Researcher: The target is a bacterial SnoaL-like domain-containing protein: MNTEQIAQRLVELCRQGEYEQAQVELYADDAVSIEPEGLPPEALGNVRGMDAIREKGRKFNEGIETMHGSSVSDPVVAGNWFSLSMRLDVTMKGRGRIDMSEICVYRVRDGKIVHEQFFYDVG

The starting antibody Fv, numbered sequentially along each chain, is: VH: QVQLVQSGAEVKKPGSSVKVSCKASGYTLTEFSRSWVRQAPGQGLEYLGYILFRTGNTNYNEKFKGRVTITADKSTSTAYMELSSLRSEDTAVYYCARLYIHIFFPPVIDVWGQGTMVTVSS VL: DVVMTQSPLSLPVTLGQPASISCRSSQSLVYTKDDSVLNWFQQRPGQSPRRLIYKASNRLSGVPDRFSGSGSGTDFTLKISRVEAEDVGVYYCMQNLKEPLTFGQGTKLEIK

This is the structural model for those sequences.
Amino acid sequence: MNTEQIAQRLVELCRQGEYEQAQVELYADDAVSIEPEGLPPEALGNVRGMDAIREKGRKFNEGIETMHGSSVSDPVVAGNWFSLSMRLDVTMKGRGRIDMSEICVYRVRDGKIVHEQFFYDVG
Amino acid sequence: QVQLVQSGAEVKKPGSSVKVSCKASGYTLTEFSRSWVRQAPGQGLEYLGYILFRTGNTNYNEKFKGRVTITADKSTSTAYMELSSLRSEDTAVYYCARLYIHIFFPPVIDVWGQGTMVTVSS
Amino acid sequence: DVVMTQSPLSLPVTLGQPASISCRSSQSLVYTKDDSVLNWFQQRPGQSPRRLIYKASNRLSGVPDRFSGSGSGTDFTLKISRVEAEDVGVYYCMQNLKEPLTFGQGTKLEIK
Repeated sequence: MNTEQIAQRLVELCRQGEYEQAQVELYADDAVSIEPEGLPPEALGNVRGMDAIREKGRKFNEGIETMHGSSVSDPVVAGNWFSLSMRLDVTMKGRGRIDMSEICVYRVRDGKIVHEQFFYDVG
Repeated sequence: QVQLVQSGAEVKKPGSSVKVSCKASGYTLTEFSRSWVRQAPGQGLEYLGYILFRTGNTNYNEKFKGRVTITADKSTSTAYMELSSLRSEDTAVYYCARLYIHIFFPPVIDVWGQGTMVTVSS
Repeated sequence: DVVMTQSPLSLPVTLGQPASISCRSSQSLVYTKDDSVLNWFQQRPGQSPRRLIYKASNRLSGVPDRFSGSGSGTDFTLKISRVEAEDVGVYYCMQNLKEPLTFGQGTKLEIK
């Protein structure tokens, strides 16, 4: 698949809530995952490799009491890069309902995602 | 480096209100959320609540709900805490602090203002 | 509300000797299987609080390695391996798992 096809497939799977399937299907084993700078040390950090990326997802899921919904924008593609925005509406354990938005940027190499990077505010 | 600068000390009569300001300034983003904590003389720390700076949404400690109002002015990077129906027991240093809040981690309070002494006496 | 209980409330120590402060929560502070969300703060005389430890045992950058945190669930400890003059102040545990955020009563550390 080319970059446009990968971007469209990722958006399709995310809209269906199939985040794990997207990682299985679309990510290189050595992909890197980058979080915003300036976060408190409690925040998830930068990781390399799909084992660490799956662990980040597990930690997030353990905190969820109720998933109320999500939305995912159409992708914006340029060369071997694409971006999208994502919104989550969730109730977190021991806390109220929280709405979060982020911009996600991805790089594709050899038909696989090798880089994901997230941009969001924490406060 | 982020700084939180609070308004000056106040002396109030019982039954009145006080409004304390907390202005963020410094090198980095100043639109972060604010939390408020107080400390009565010789006593421990007591959490009042917070405001999400971007949305204006608030969360109050139930003990103070109905008497505390937290607001924000994004144009000046300033948060305000107003406490009404003051009693002598409300005499305390009132601190604001930077709040990180996100779905990936529990709330974090880290940078604190210098504190504002509020004295309630007749 | 989650009640945080510290012991002792007053802790006179000889300079250079160890100090230990206990904190107990009325509810489990486990957030994930690996993490308990408990913080330790230091308030030096006349100053605002400063965070020392997050997630029970992790030192913040710039915190001397003579400070260590331990514990999980409901029982937590802050240790200072060798108390220095600059360590005088009040120490608070704080839970940030459930609203409202709550603090222990504080432990006043003094050099005797």

Modeller: All structures and outcomes here are computed predictions, untested by experiment.

Researcher: With H: and L: marking the binder's heavy and light chains, and target residues unprefixed, H:Phe105 touches Pro40, Glu42, Ala43 and Val122, and H:Val108 touches Pro40 and Glu42. If we make H:Phe105Met and H:Val108Met, do we lose affinity?

Modeller: Yes, predicted affinity falls. The methionines keep most contacts, but Val122 loses its packing with H:105 and H:His102 and its backbone hydrogen bond with H:Ile101, which may explain the drop.

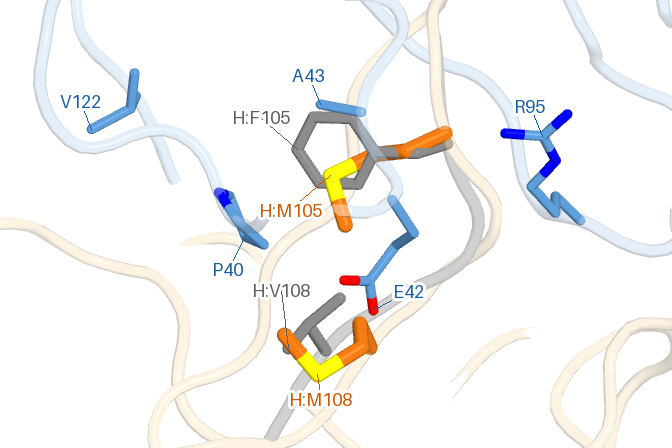
H:Phe105Met and H:Val108Met near Pro40, Glu42 and Val122, with old side chains gray, new ones orange and target residues blue. Here and below, any dashes link polar atoms that lie close in one sampled model; the text goes by what most predictions agree on, which may be fewer bonds.

Researcher: H:Ile103 sits against Phe60, Leu88, Val90, Met92, Ile98 and Met100. Does the H:Ile103Tyr candidate bind more tightly or more loosely than the reference, our best design so far?

Modeller: Neither; it is predicted to bind about as well, so the reference stays. Tyrosine meets the same residues, suggesting this hydrophobic patch has room for a ring.

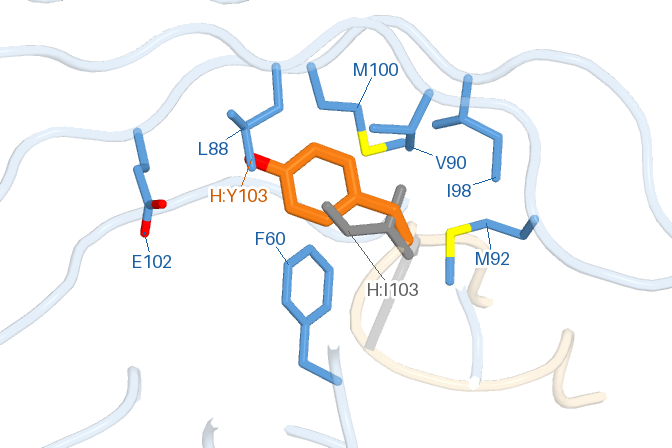
H:Ile103Tyr among Phe60, Leu88, Val90, Met92, Ile98 and Met100.

Researcher: L:Lys33 only grazes Glu62. Is L:Lys33His, paired with H:Phe105Met, bad news for binding?

Modeller: Neither good nor bad in the predictions, and neither swap is kept. Histidine grazes Glu55, while methionine retains all the phenylalanine's partners. That points to H:Val108Met, or its pairing with H:Phe105Met, as the earlier problem.

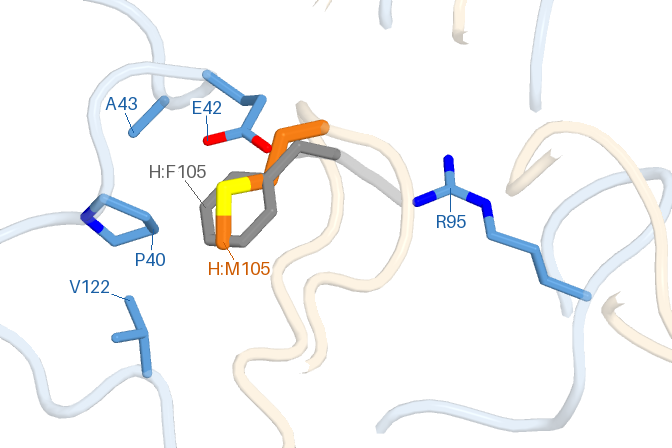
H:Phe105Met beside Pro40, Glu42, Ala43 and Val122.

Researcher: H:Leu52 has no stable target contact, and H:Leu99 brushes Val122 and Gly123. Say what H:Leu52Asn with H:Leu99Met does to the interaction.

Modeller: It tightens the modelled interaction, and this candidate becomes the reference. Asparagine hydrogen-bonds to the Gly123 backbone, methionine makes no lasting contact, and L:Lys33 comes near the like-charged Arg58. The new bond plausibly helps, though the two swaps aren't separated.

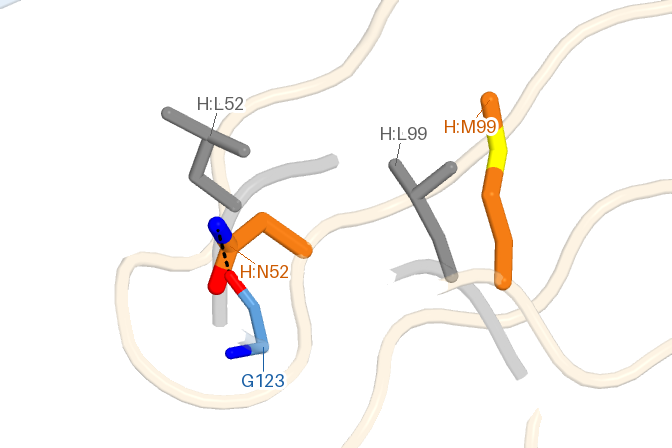
H:Leu52Asn and H:Leu99Met near Gly123.

Researcher: H:Phe105 still lies against Pro40, Glu42, Ala43 and Val122, and L:Thr32 against Lys59 and Glu62. Characterise the effect of H:Phe105Asp with L:Thr32Asn.

Modeller: Unfavourable: predicted binding suffers. Aspartate hydrogen-bonds to the Leu44 backbone but packs only against Ala43, and L:Asn32 keeps only Lys59. Despite new bonds from H:Thr30 and H:Glu31, the H:Asn52 bond disappears. A small acid probably covers this surface poorly, especially near Glu42.

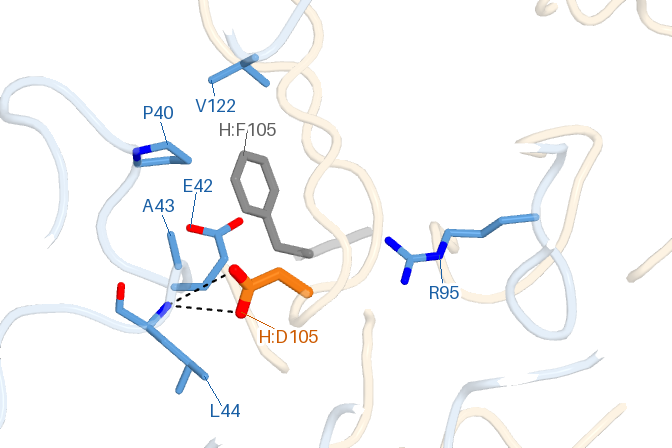
H:Phe105Asp beside Pro40, Glu42, Ala43 and Leu44.

Researcher: Framework residue L:Tyr54 rests on Pro41 and Glu42, the stretch H:Phe105 also covers. Any binding penalty from H:Phe105Gly with L:Tyr54Lys?

Modeller: Yes, a large predicted penalty. The binder can't be placed reliably, so there are no contacts to interpret. Removing two aromatic rings may leave that target loop too little support.

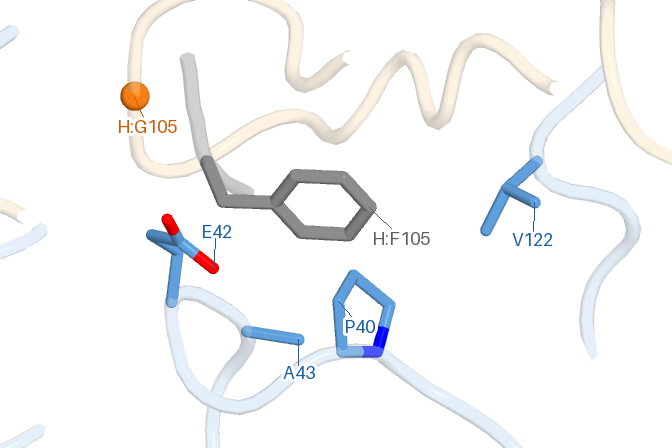
H:Phe105Gly with Pro40, Glu42, Ala43 and Val122.

Researcher: H:Arg54 leans on Asp121. If we make H:Arg54Phe, do we lose affinity?

Modeller: No, predicted affinity is kept, and the reference stays. Phenylalanine also meets Asp121, and H:Asn52 gains packing against Gly123. The positive charge seems dispensable in this setting.

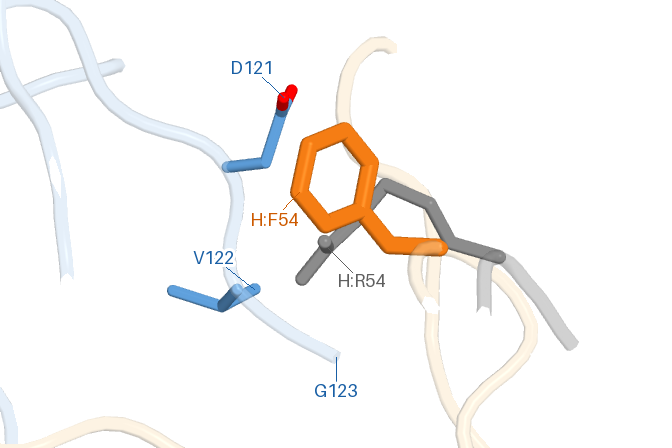
H:Arg54Phe near Asp121, Val122 and Gly123.

Researcher: H:His102 touches Tyr120 and Val122, and its backbone hydrogen-bonds to Arg95. Does the H:His102Leu candidate bind more tightly or more loosely?

Modeller: Far more tightly, by prediction, and it becomes the reference. Leucine keeps the Arg95 bond but lies against Pro40, Glu42 and Ala43. H:Arg54 and H:Tyr100 gain hydrogen bonds to the Val122 and Gly38 backbones respectively, H:Ile103 trades Phe60 for Tyr120, and H:Asn52 loses its bond. A nonpolar side chain apparently fits this loop better and lets its neighbours resettle.

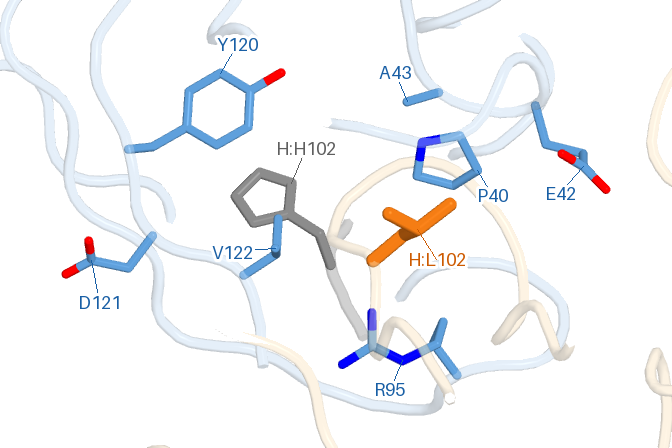
H:His102Leu among Pro40, Glu42, Ala43, Arg95, Tyr120 and Val122.

Researcher: H:Met99 now just reaches Gly123. Is H:Met99His bad news for binding?

Modeller: Yes, it's bad news for predicted binding. Histidine makes the same marginal contact, so the interface doesn't explain the loss.

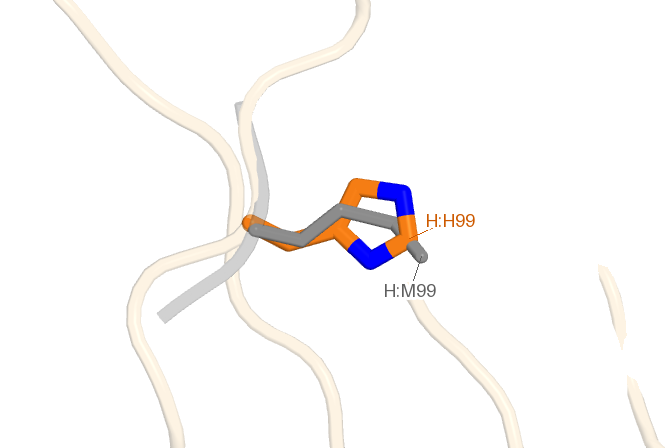
H:Met99His, with no target residue close enough to draw.

Researcher: H:Arg54 engages Asp121 and the Val122 backbone, and H:Leu102 covers Pro40, Glu42 and Ala43. Say what H:Arg54Ile with H:Leu102Ile does.

Modeller: It loosens the computed interaction. H:Ile102 keeps the same partners, while H:Ile54 touches Asp121 and Gly123 without bonding to Val122. That loss, or isoleucine's different branching at H:102, may outweigh a new salt bridge between L:Asp35 and Lys59.

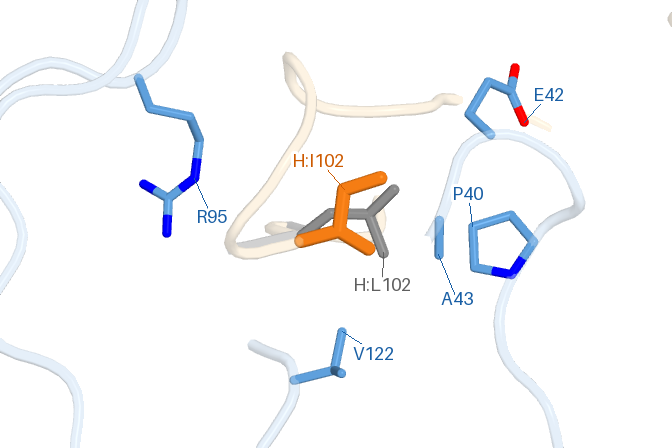
H:Leu102Ile beside Pro40, Glu42, Ala43 and Arg95.

Researcher: L:Asp35 lightly contacts Lys59, and L:Tyr54 covers Pro41 and Glu42. Characterise the effect of L:Asp35Arg with L:Tyr54Phe.

Modeller: Strongly unfavourable: predicted binding suffers badly. Phenylalanine preserves the packing, but arginine finds no stable partner, and L:Tyr31 lets go of Gly63 and Lys93. Reversing the charge near Lys59 may unsettle this light-chain loop, though the missing tyrosine hydroxyl could also matter.

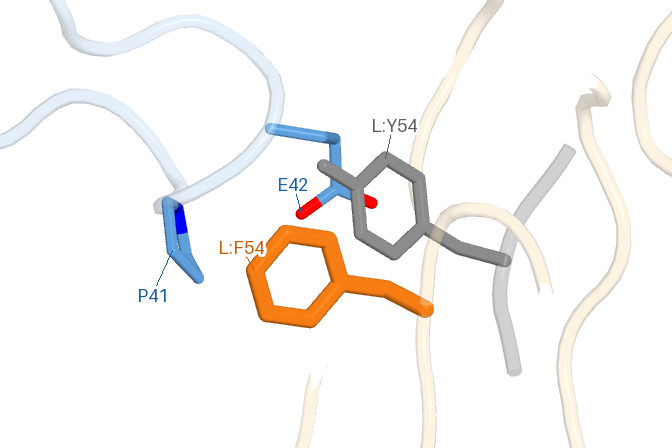
L:Tyr54Phe beside Pro41 and Glu42.

Researcher: H:Thr30 touches Leu39, and L:Lys55 touches Glu42. Any binding penalty from H:Thr30Asn with L:Lys55Asp?

Modeller: None predicted, and no bonus either, so the reference stays. Asparagine hydrogen-bonds to the Glu37 and Gly38 backbones and meets Val122. Aspartate hardly reaches Glu42, H:Leu102 loses that residue, and H:Arg54 loses its Val122 bond. Gains and losses may cancel.

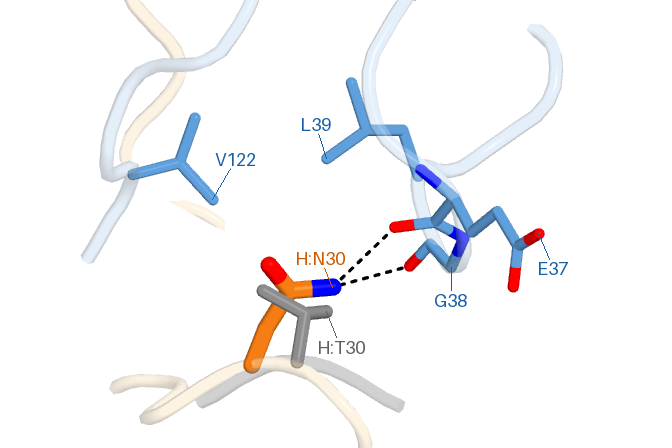
H:Thr30Asn near Glu37, Gly38, Leu39 and Val122.

Researcher: H:Phe104 nestles among Leu44, Phe60, Met100 and Tyr120, while L:Tyr54 covers Pro41 and Glu42. With H:Phe104Leu and L:Tyr54Ala, is binding tighter or looser?

Modeller: Far looser than the reference, in the predictions. Leucine keeps only Leu44 and Phe60, and alanine scarcely reaches its loop. The H:Arg54 bond to Val122 and the L:Tyr31 bond to Lys93 also go. Both smaller side chains probably leave gaps, although their shares of the loss are unknown.

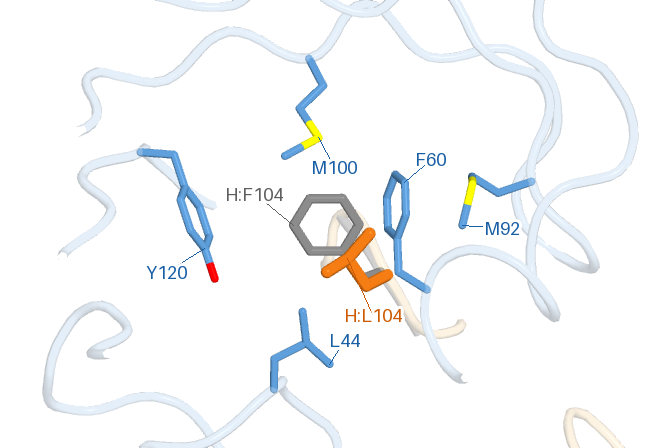
H:Phe104Leu among Leu44, Phe60, Met100 and Tyr120.

Researcher: H:Ile101 touches Arg95 and Gly123, bonding backbone to backbone with the latter, and H:Phe105 now packs only against Glu42. If we make H:Ile101Leu and H:Phe105Trp, do we lose affinity?

Modeller: No, we gain predicted affinity, and both swaps enter the reference. Leucine holds Gly123 but releases Arg95, tryptophan stays on Glu42, and H:Phe104 loses Met100. L:Tyr31 adds a hydrogen bond to the Lys93 backbone, and L:Asp35 forms a salt bridge with Lys59. The pair may help indirectly, by seating the light chain better.

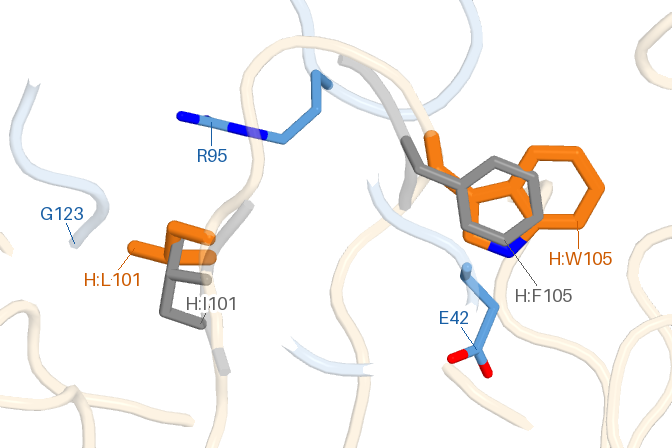
H:Ile101Leu and H:Phe105Trp near Glu42, Arg95 and Gly123.

Researcher: H:Pro107 rests on Arg95, while L:Tyr31 contacts Gly63 and Lys93, hydrogen-bonding to the latter. Does the candidate with H:Pro107Thr and L:Tyr31Glu bind more tightly or more loosely?

Modeller: Far more loosely, as modelled. Threonine only skims Arg95, glutamate has no lasting contact, and the binder shifts, separating H:Leu101 from Gly123. Losing proline's rigidity, tyrosine's broad surface, or both probably dislodges it.

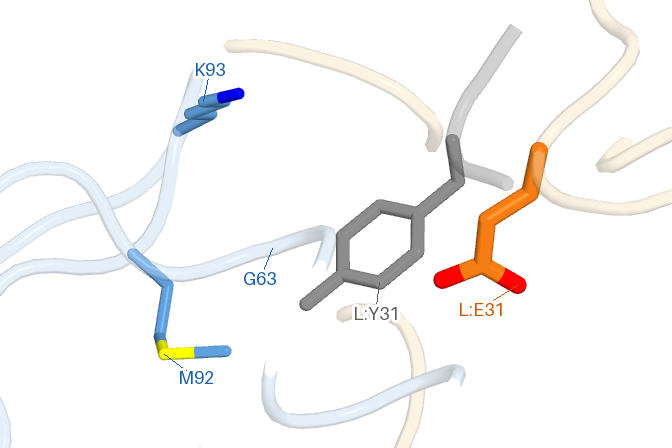
L:Tyr31Glu near Gly63, Met92 and Lys93.

Researcher: Which candidate ranks best overall?

Modeller: The one carrying H:Leu52Asn, H:Leu99Met, H:Ile101Leu, H:His102Leu and H:Phe105Trp, predicted to bind far better than the start: VH: QVQLVQSGAEVKKPGSSVKVSCKASGYTLTEFSRSWVRQAPGQGLEYLGYINFRTGNTNYNEKFKGRVTITADKSTSTAYMELSSLRSEDTAVYYCARMYLLIFWPPVIDVWGQGTMVTVSS VL: DVVMTQSPLSLPVTLGQPASISCRSSQSLVYTKDDSVLNWFQQRPGQSPRRLIYKASNRLSGVPDRFSGSGSGTDFTLKISRVEAEDVGVYYCMQNLKEPLTFGQGTKLEIK

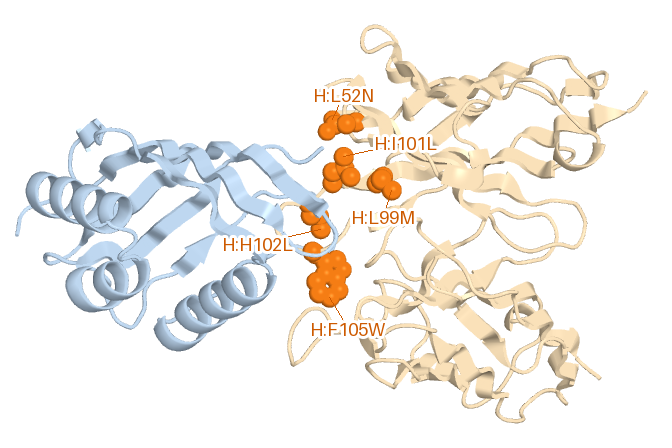
The final complex, with the target pale blue, the binder pale orange and side chains that differ from the start as orange spheres.

Researcher: What does this target want from a binder?

Modeller: The predictions favour a largely hydrophobic CDR-H3. The clearest preference is leucine over histidine at H:102, against Pro40, Glu42 and Ala43. H:103 accepts isoleucine or tyrosine near Ile98 and Met100. Paired swaps suggest, less directly, keeping phenylalanine at H:104, a bulky residue such as tryptophan at H:105, proline at H:107 and valine at H:108, with H:Leu101 holding the Gly123 backbone.

Around that core, they favour L:Tyr31 against Gly63 and Lys93, an acid at L:35 facing Lys59, and L:Tyr54 over Pro41 and Glu42, beside the salt bridge from L:Arg51 to Glu42. They disfavour histidine at H:99 and combinations that strip away aromatic bulk, put aspartate or glycine at H:105, reverse the charge at L:35 or place glutamate at L:31.